The target is Peptidase S1, from bacteria.

Target sequence: MLIQRKRQLSWNHLLLTFTLFSAVPVLAQPANFGTLTLGSNNASGSLNGATGGSTSLPAIVSNSDRHDKKCLGFADPKPDHLLVLQKPFSKLRLKVNSGDKETTIVIKGSDNSVRCGDNSNASNKGAILEDGDWQAGTYQVWVGSIEPGVRQNYRLVVQGN

Starting minibinder: MKIKDQLEVAFEIKEKYGKISKKVFEQLFYSALYKDGLISEEELENSSFSNEKILKKIEELLKKEELDFEEFKKEFKEFYEEVKKE

In silico complex, binder last:
């Protein structure tokens, strides 16, 4: 996707001056923050990150998910996390624990599935996403904000069955 | 990317959170242009269209997709009036 390539180059303008002579593109990070791997011996975990991007997640990922739920939020075009599932999971629940700003979750799997979540009610600003039928594979995860450019630290909690 | 799809997202934001700011609406529109390769990432992050240009472009896209601009103004009255003031 042209957007992803352009953003990566834009982010590296200052760093490119110092790295143009590097011949090895080793450890180019596919996500802004961390990766979580779940499997038979580990069905839950958490990741830290921050919101703050200004690109519409509906525009760069999808307007709606596999259940026709509208995807919302603004984030960096580059995913915030990877979620690696070493086996299928019948159900996963993802929860953003953050401050007082509205957050969203958008997930795109290597199987091209899209899943979207937002806050459960007015008193709970952290996004929740609960869905089934997760195939083994790698999933790109974005944690967004409802307003573009709003920075907020969060902890993403993932819990599988 | 169709303007109808972005308007549906804008409507969802407005319904769920009670309002939609000019900044949010603009960034939805610019993100669609960026996705289609019509503007660069730099243009997306620094985009600042005049209020007149934004409304004219929205009307143009609505006409292209055979959508009613008067209906748009009714649905997004607060956004439209905010853009007109600036």
């Amino acid at each position: 996707m042209l957007i992803q390539r352009k953003r990566q180059l834009s982010w590296n303008h200052l760093l490119l001056t110092f790295t143009l002579f590097s011949a090895v593109p080793v450890l180019a990070q596919p996500a802004n923050f961390g990766t979580l791997t779940l499997g038979s011996n580990n069905a839950s975990g958490s990741l830290n990150g921050a919101t703050g991007g200004s690109t519409s997640l509906p525009a760069i990922v999808s307007n709606s998910d596999r259940h026709d739920k509208k995807c919302l939020g603004f984030a960096d075009p580059k995913p915030d996390h990877l979620l690696v599932l070493q086996k299928p999971f019948s159900k996963l629940r993802l929860k953003v624990n953050s401050g007082d700003k509205e957050t969203t979750i958008v997930i795109k799997g290597s199987d091209n599935s899209v899943r979207c979540g937002d806050n459960s009610n007015a008193s709970n600003k952290g996004a929740i996403l609960e869905d089934g039928d997760w195939q083994a594979g790698t999933y790109q995860v974005w944690v967004g904000s409802i307003e573009p450019g709003v920075r907020q630290n969060y902890r993403l909690v993932v819990q599988g069955n | 990317m169709k303007i109808k799809d972005q308007l549906e997202v804008a409507f969802e934001i407005k319904e769920k959170y009670g309002k939609i700011s000019k900044k949010v609406f603009e960034q939805l529109f610019y993100s669609a242009l960026y996705k289609d390769g019509l503007i660069s990432e730099e243009e997306l992050e620094n985009s600042s269209f005049s209020n007149e240009k934004i409304l004219k472009k929205i009307e143009e896209l609505l006409k292209k997709e055979e959508l009613d601009f008067e209906e748009f103004k009714k649905e997004f009255k607060e956004f439209y009036e905010e853009v007109k003031k600036e």

All structures and outcomes here come from computed predictions, not from measurements.

Trial 1. Assuming the binder acquires E8D/V24M/Q27L/L28F, the complex is predicted to be far less stable. In the parent, the best design so far, E8 forms a salt bridge with target K70. Binder V24, Q27 and L28 surround target F74, and Q27 also hydrogen-bonds to the backbone of target S54. The variant has no reliable pose, so crowding around F74 and a weakened salt bridge are only possible explanations.

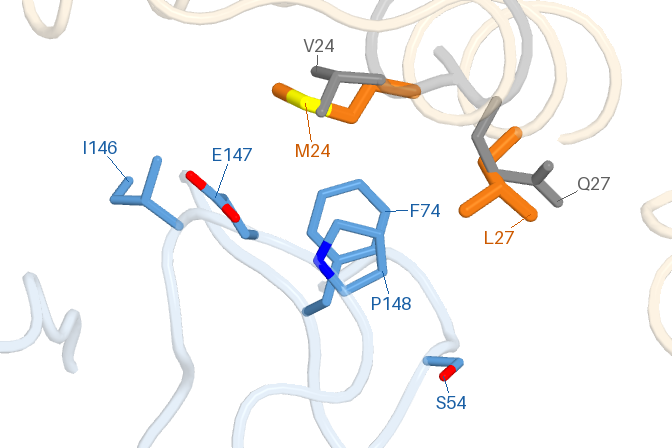
Q27L and V24M near target S54, F74, E147 and P148, with old side chains gray, new ones orange and target residues blue. Dashes in these pictures mark polar contacts in a single prediction; some don't hold up in repeat predictions, and the text doesn't count them.

Trial 2. When introduced into the parent, E8Y/Y17F/K23Y/Y34F greatly impairs predicted binding. The mutations remove the charge that pairs with target K70 and the Y17 hydroxyl, the likely source of a hydrogen bond to target N119. Both losses may matter, but the binder cannot be placed with confidence and neither change is isolated.

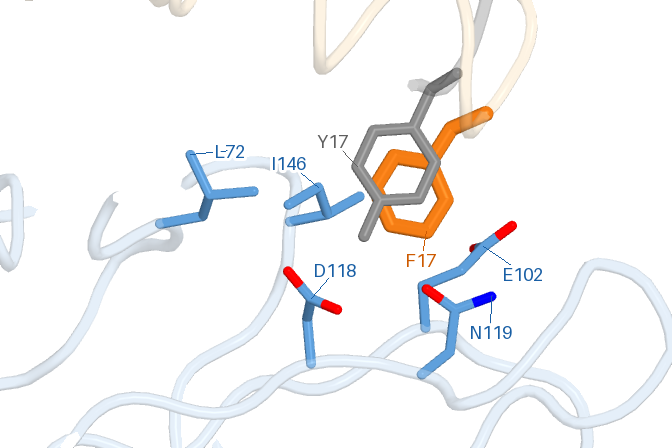
Y17F among target E102, D118, N119 and I146.

Trial 3. Once Y17R/K35L is made, the binder is expected to grip the target more loosely than the parent does. R17 keeps the contact with target I146 and trades the N119 hydrogen bond for a salt bridge to target E102. L35 gives up a hydrogen bond to the backbone of target A59 and nestles against T55, A59, I60 and P77. Meanwhile, binder D5 and Q6 lose target N63, and binder E12 loses target L72. These losses along helix 1 may outweigh the gains.

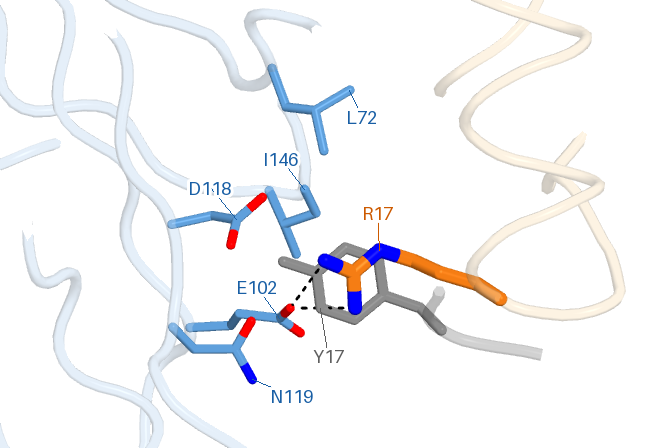
Y17R with target L72, E102, N119 and I146.

Trial 4. The sequence containing S21N/K35P binds far more loosely in the prediction. In the parent, S21 hydrogen-bonds to target E147, and K35 to the backbone of target A59. Proline cannot donate that bond and may distort helix 2, though there is no dependable pose to confirm this.

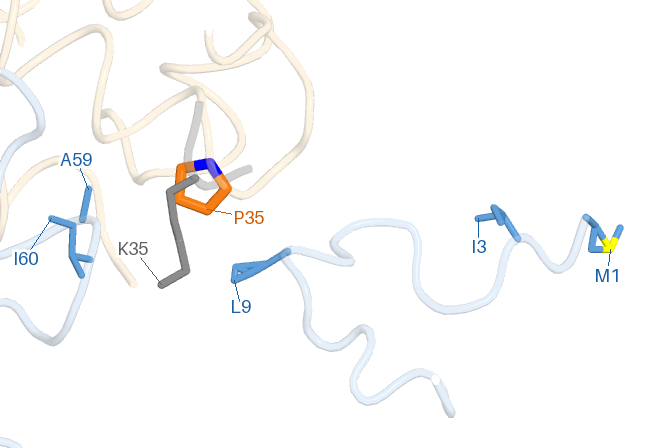
K35P with target M1, I3, L9, A59 and I60.

Trial 5. With E8R/Q27M, the modelled complex is far less stable. R8 puts a positive charge where the parent pairs with target K70, and methionine lacks the amide with which Q27 can bond to target S54. Either could contribute, but the new contacts are uncertain.

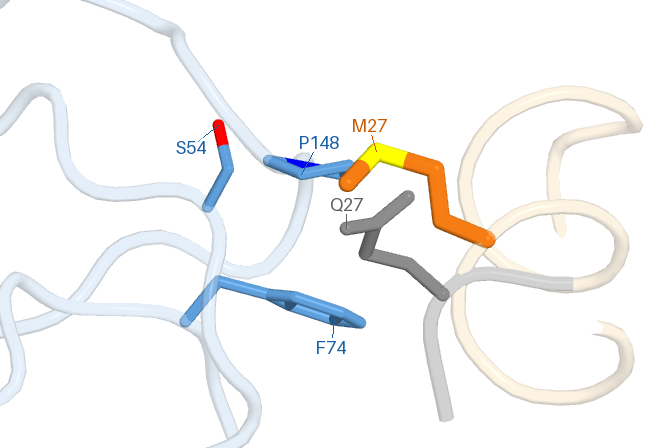
Q27M beside target S54, F74 and P148.

Trial 6. Introducing V24Y/A32Y/E41L/S48D has essentially no effect on predicted binding. Y24 keeps target F74 and E147 and adds P148, Y32 rests on target A59 and hydrogen-bonds to N63, and L41 reaches target P77. However, the binder shifts: E8, V9 and E12 lose target K70, P58 and L72, respectively, and binder E45 approaches the like-charged target D76. Gains and losses appear to cancel, and the parent is kept.

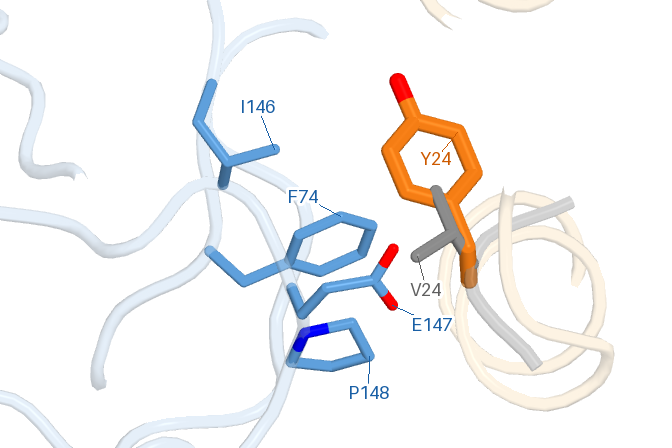
V24Y with target F74, I146, E147 and P148.

Trial 7. Once A32W/E41D is made, the predicted grip is far looser. In the parent, A32 only grazes target A59, and E41 has no lasting partner. Tryptophan may fit poorly where tyrosine is accommodated, but with no settled pose, the contacts do not explain the result.

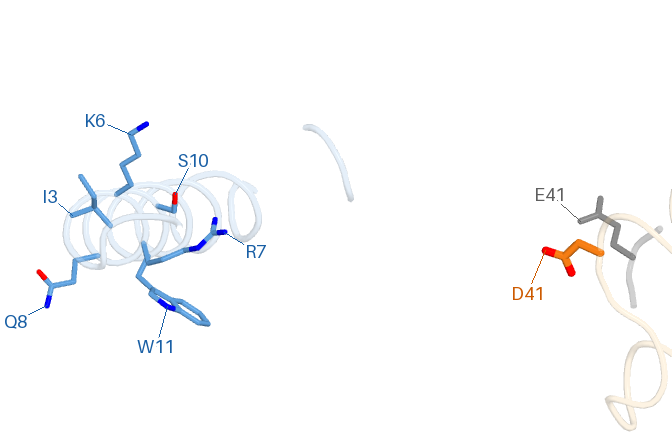
E41D with target K6, R7, Q8 and W11.

Trial 8. The sequence containing D5H/E41D is predicted to bind more loosely. Binder D5 lies against target N63 in the parent, and a histidine ring may suit that spot less well. The variant's placement is uncertain, and E41D, shared with trial 7, could also be responsible.

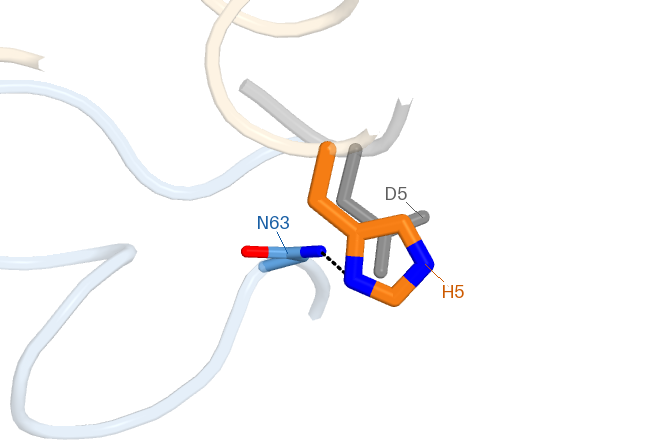
D5H beside target N63.

Trial 9. Assuming the binder acquires E8R/K16F/K23Y/V24I, the complex is expected to be far less stable. The parent's salt bridges from E8 to target K70 and from K16 to target D118 both become impossible, while the side chains facing target F74 and P148 grow bulkier. Lost charge pairing is a plausible cause, although no trustworthy pose emerges.

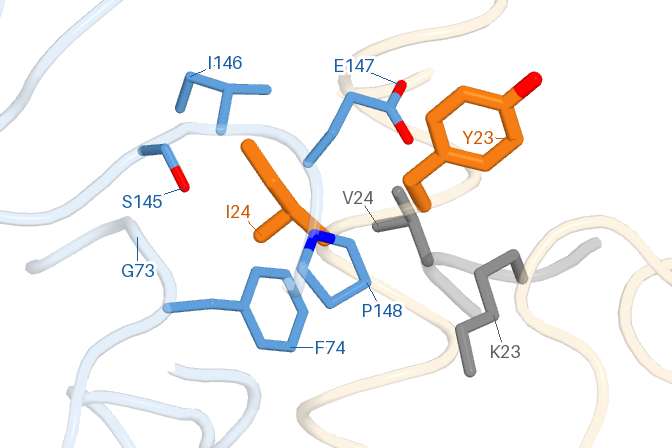
V24I and K23Y, laid onto the parent's pose, near target F74, I146, E147 and P148.

Trial 10. When introduced into the parent, D5E/K35L improves predicted binding. L35 again exchanges lysine's hydrogen bond for packing against target T55, A59, I60 and P77, a largely nonpolar patch that suits leucine. Where D5 simply touches target N63, E5 makes a backbone hydrogen bond with it. Binder K16 gains contact with target L72, and binder Y17 a hydrogen bond to target E102, while the links from binder Q6, E8 and E12 to target N63, K70 and L72 disappear. Since K35L also occurs in trial 3, the outcome seems to depend on the mutation accompanying it. This variant becomes the parent.

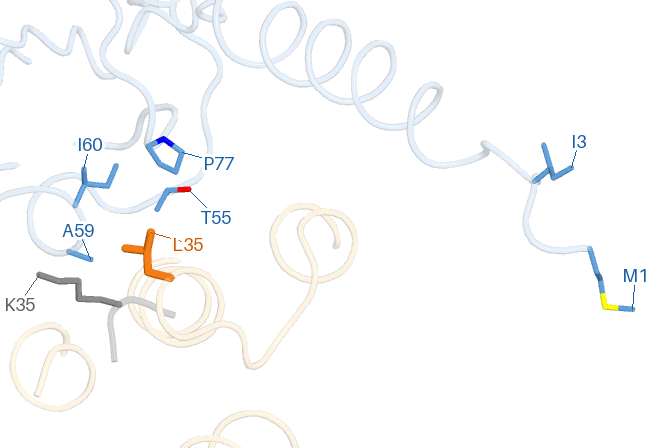
K35L with target T55, A59, I60 and P77.

Trial 11. Once Q6E/Q27A is made, the binder is predicted to hold the target far more loosely. In the new parent, Q6 hydrogen-bonds to target S56, and Q27 to the backbone of target S54. The mutations put a charge at the first site and remove the amide at the second, possibly loosening two holds on the same loop. The resulting pose is unreliable.

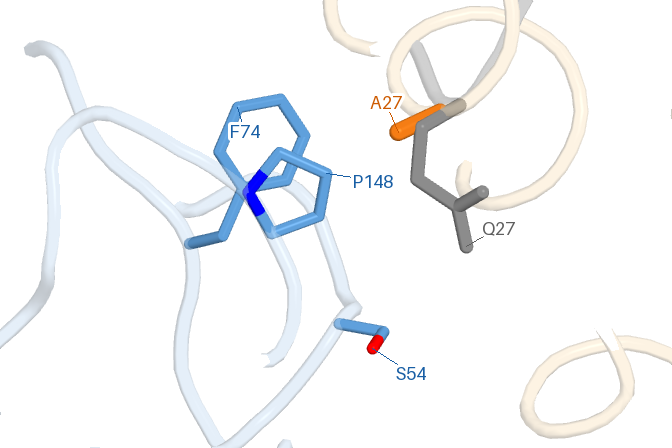
Q27A near target S54, F74 and P148.

Trial 12. The sequence containing I13T/L44M is computed to bind far more loosely. In the parent, I13 only brushes target L72, and L44 is just within reach of target S54 and T55. Such slight contacts do not explain the drop, and the variant cannot be placed reliably. Threonine may weaken helix 1 or its hydrophobic packing.

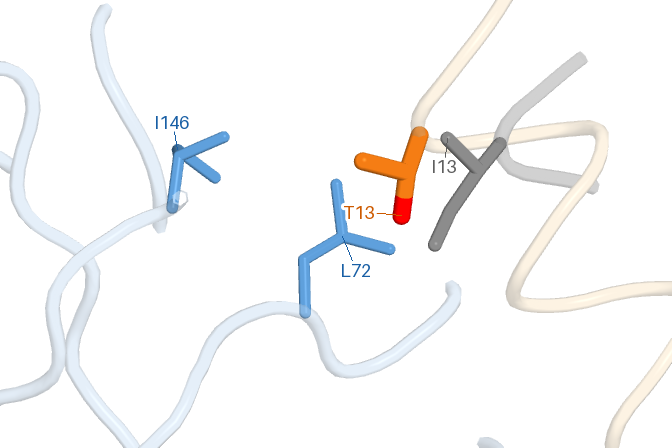
I13T with target L72 and I146.

Trial 13. With Q27A/N51E, the complex is predicted to be more stable. A27 loses glutamine's contacts with target S54 but still sits against F74 and P148, and binder S31 picks up a hydrogen bond to the S54 backbone, which may compensate. Binder position 51 has no persistent target contact before or after. Neither mutation is isolated, but alanine is evidently tolerated at 27, which casts suspicion on Q6E in trial 11. Q27A and N51E are carried forward.

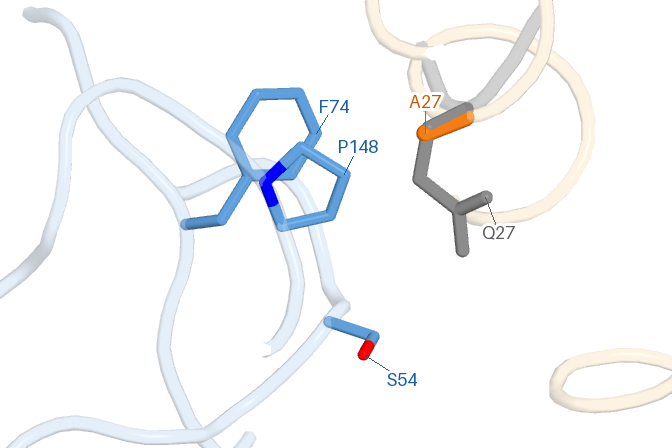
Q27A with target S54, F74 and P148.

Trial 14. Introducing E12A/I13L/Y17K/L62K improves predicted binding. L13 lies against target L72 and I146, where isoleucine hardly reaches L72. K17 replaces tyrosine's packing and hydrogen bond with a salt bridge to target E102. A12 still touches target K70, K62 has no steady partner on the target, and E5 adds packing against target N63. Fuller hydrophobic contact beside a complementary charge pair could explain the gain, though the credit cannot be divided. All four mutations enter the parent.

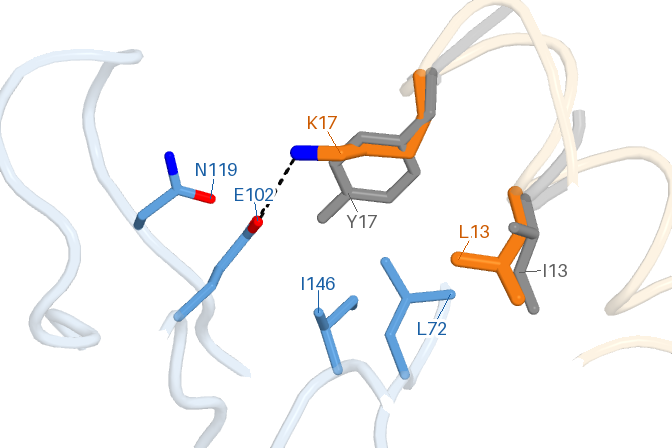
Y17K and I13L among target L72, E102, N119 and I146.

Trial 15. Once E5D/L28F is made, the modelled grip is far looser than the parent's. The shorter D5 loses the backbone hydrogen bond and most of its contact with target N63. Binder E8 also loses a hydrogen bond to N63, although binder V9 now touches that residue. F28 keeps target F74 and adds S56. Weaker polar anchoring at N63 may be the cost, whether it stems from the shorter acid or from the larger ring nudging the binder.

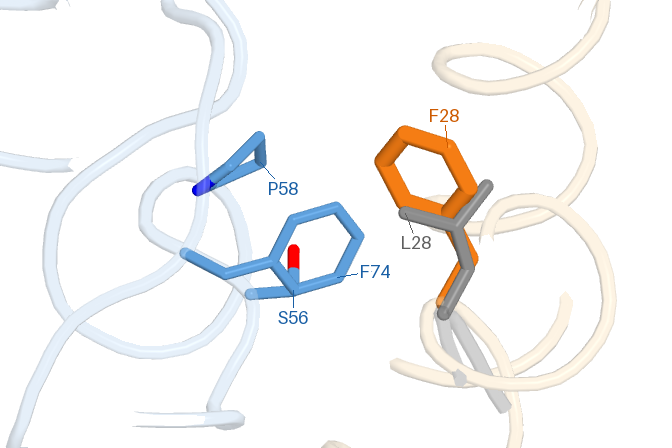
L28F with target S56, P58 and F74.

Trial 16. The sequence containing V9W/V24L is predicted to bind far more loosely. In the parent, V9 rests on target P58, and V24 on target F74 and E147. No convincing pose remains. Because position 24 accepts tyrosine in trial 6, albeit in another background, crowding by W9 seems the likelier cause.

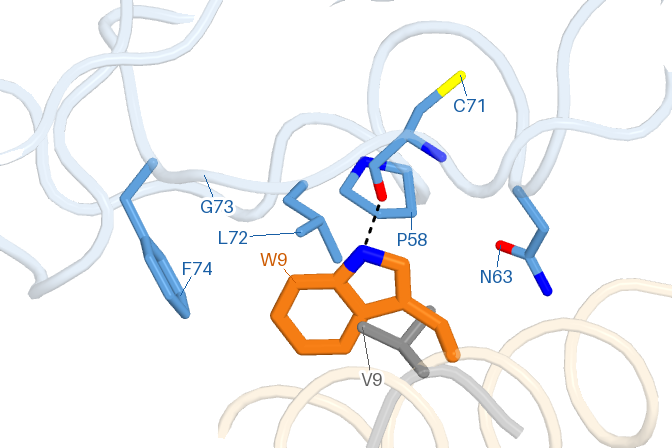
V9W near target P58, N63, L72 and F74.

The best design is that of trial 14, carrying D5E/E12A/I13L/Y17K/Q27A/K35L/N51E/L62K. Its predicted binding is far better than that of the start, and its interface is modelled with confidence.

Final sequence: MKIKEQLEVAFALKEKKGKISKKVFEALFYSALYLDGLISEEELENSSFSEEKILKKIEELKKKEELDFEEFKKEFKEFYEEVKKE

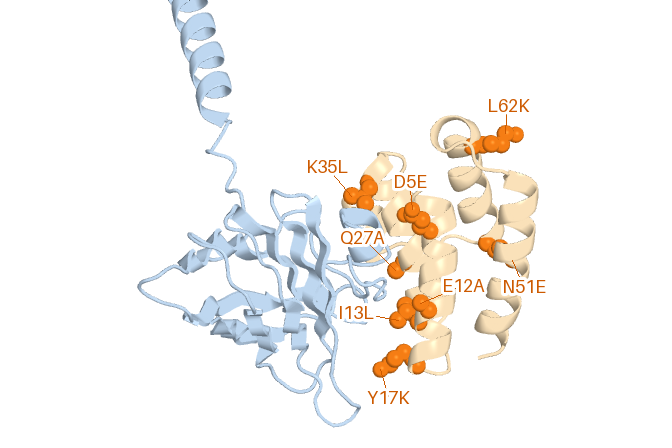
The whole final complex, with the target pale blue, the binder pale orange and side chains that differ from the start as orange spheres.

The predictions favor a binder that lays compact nonpolar side chains from two helices against this target. On helix 2, V24, A27 and L28 surround target F74, and L35 covers target T55, A59, I60 and P77. On helix 1, V9 meets target P58, and L13 spans target L72 and I146. Polar residues complete the fit: glutamates at binder positions 5 and 8 for target N63, a neutral amide at 6 for target S56, serine at 31 for the backbone of target S54 and S56, and lysines at 16 and 17 for target D118 and E102.

The predictions disfavor variants with aromatics at binder positions 9, 16, 23 or 28, glutamate at 6, threonine at 13, proline at 35, or replacements for E8, as well as one that shortens E5. Each of these comes with other mutations, so the cautions apply most firmly to the combinations tried. Added packing appears to help only when helix 1 keeps its hold on the target.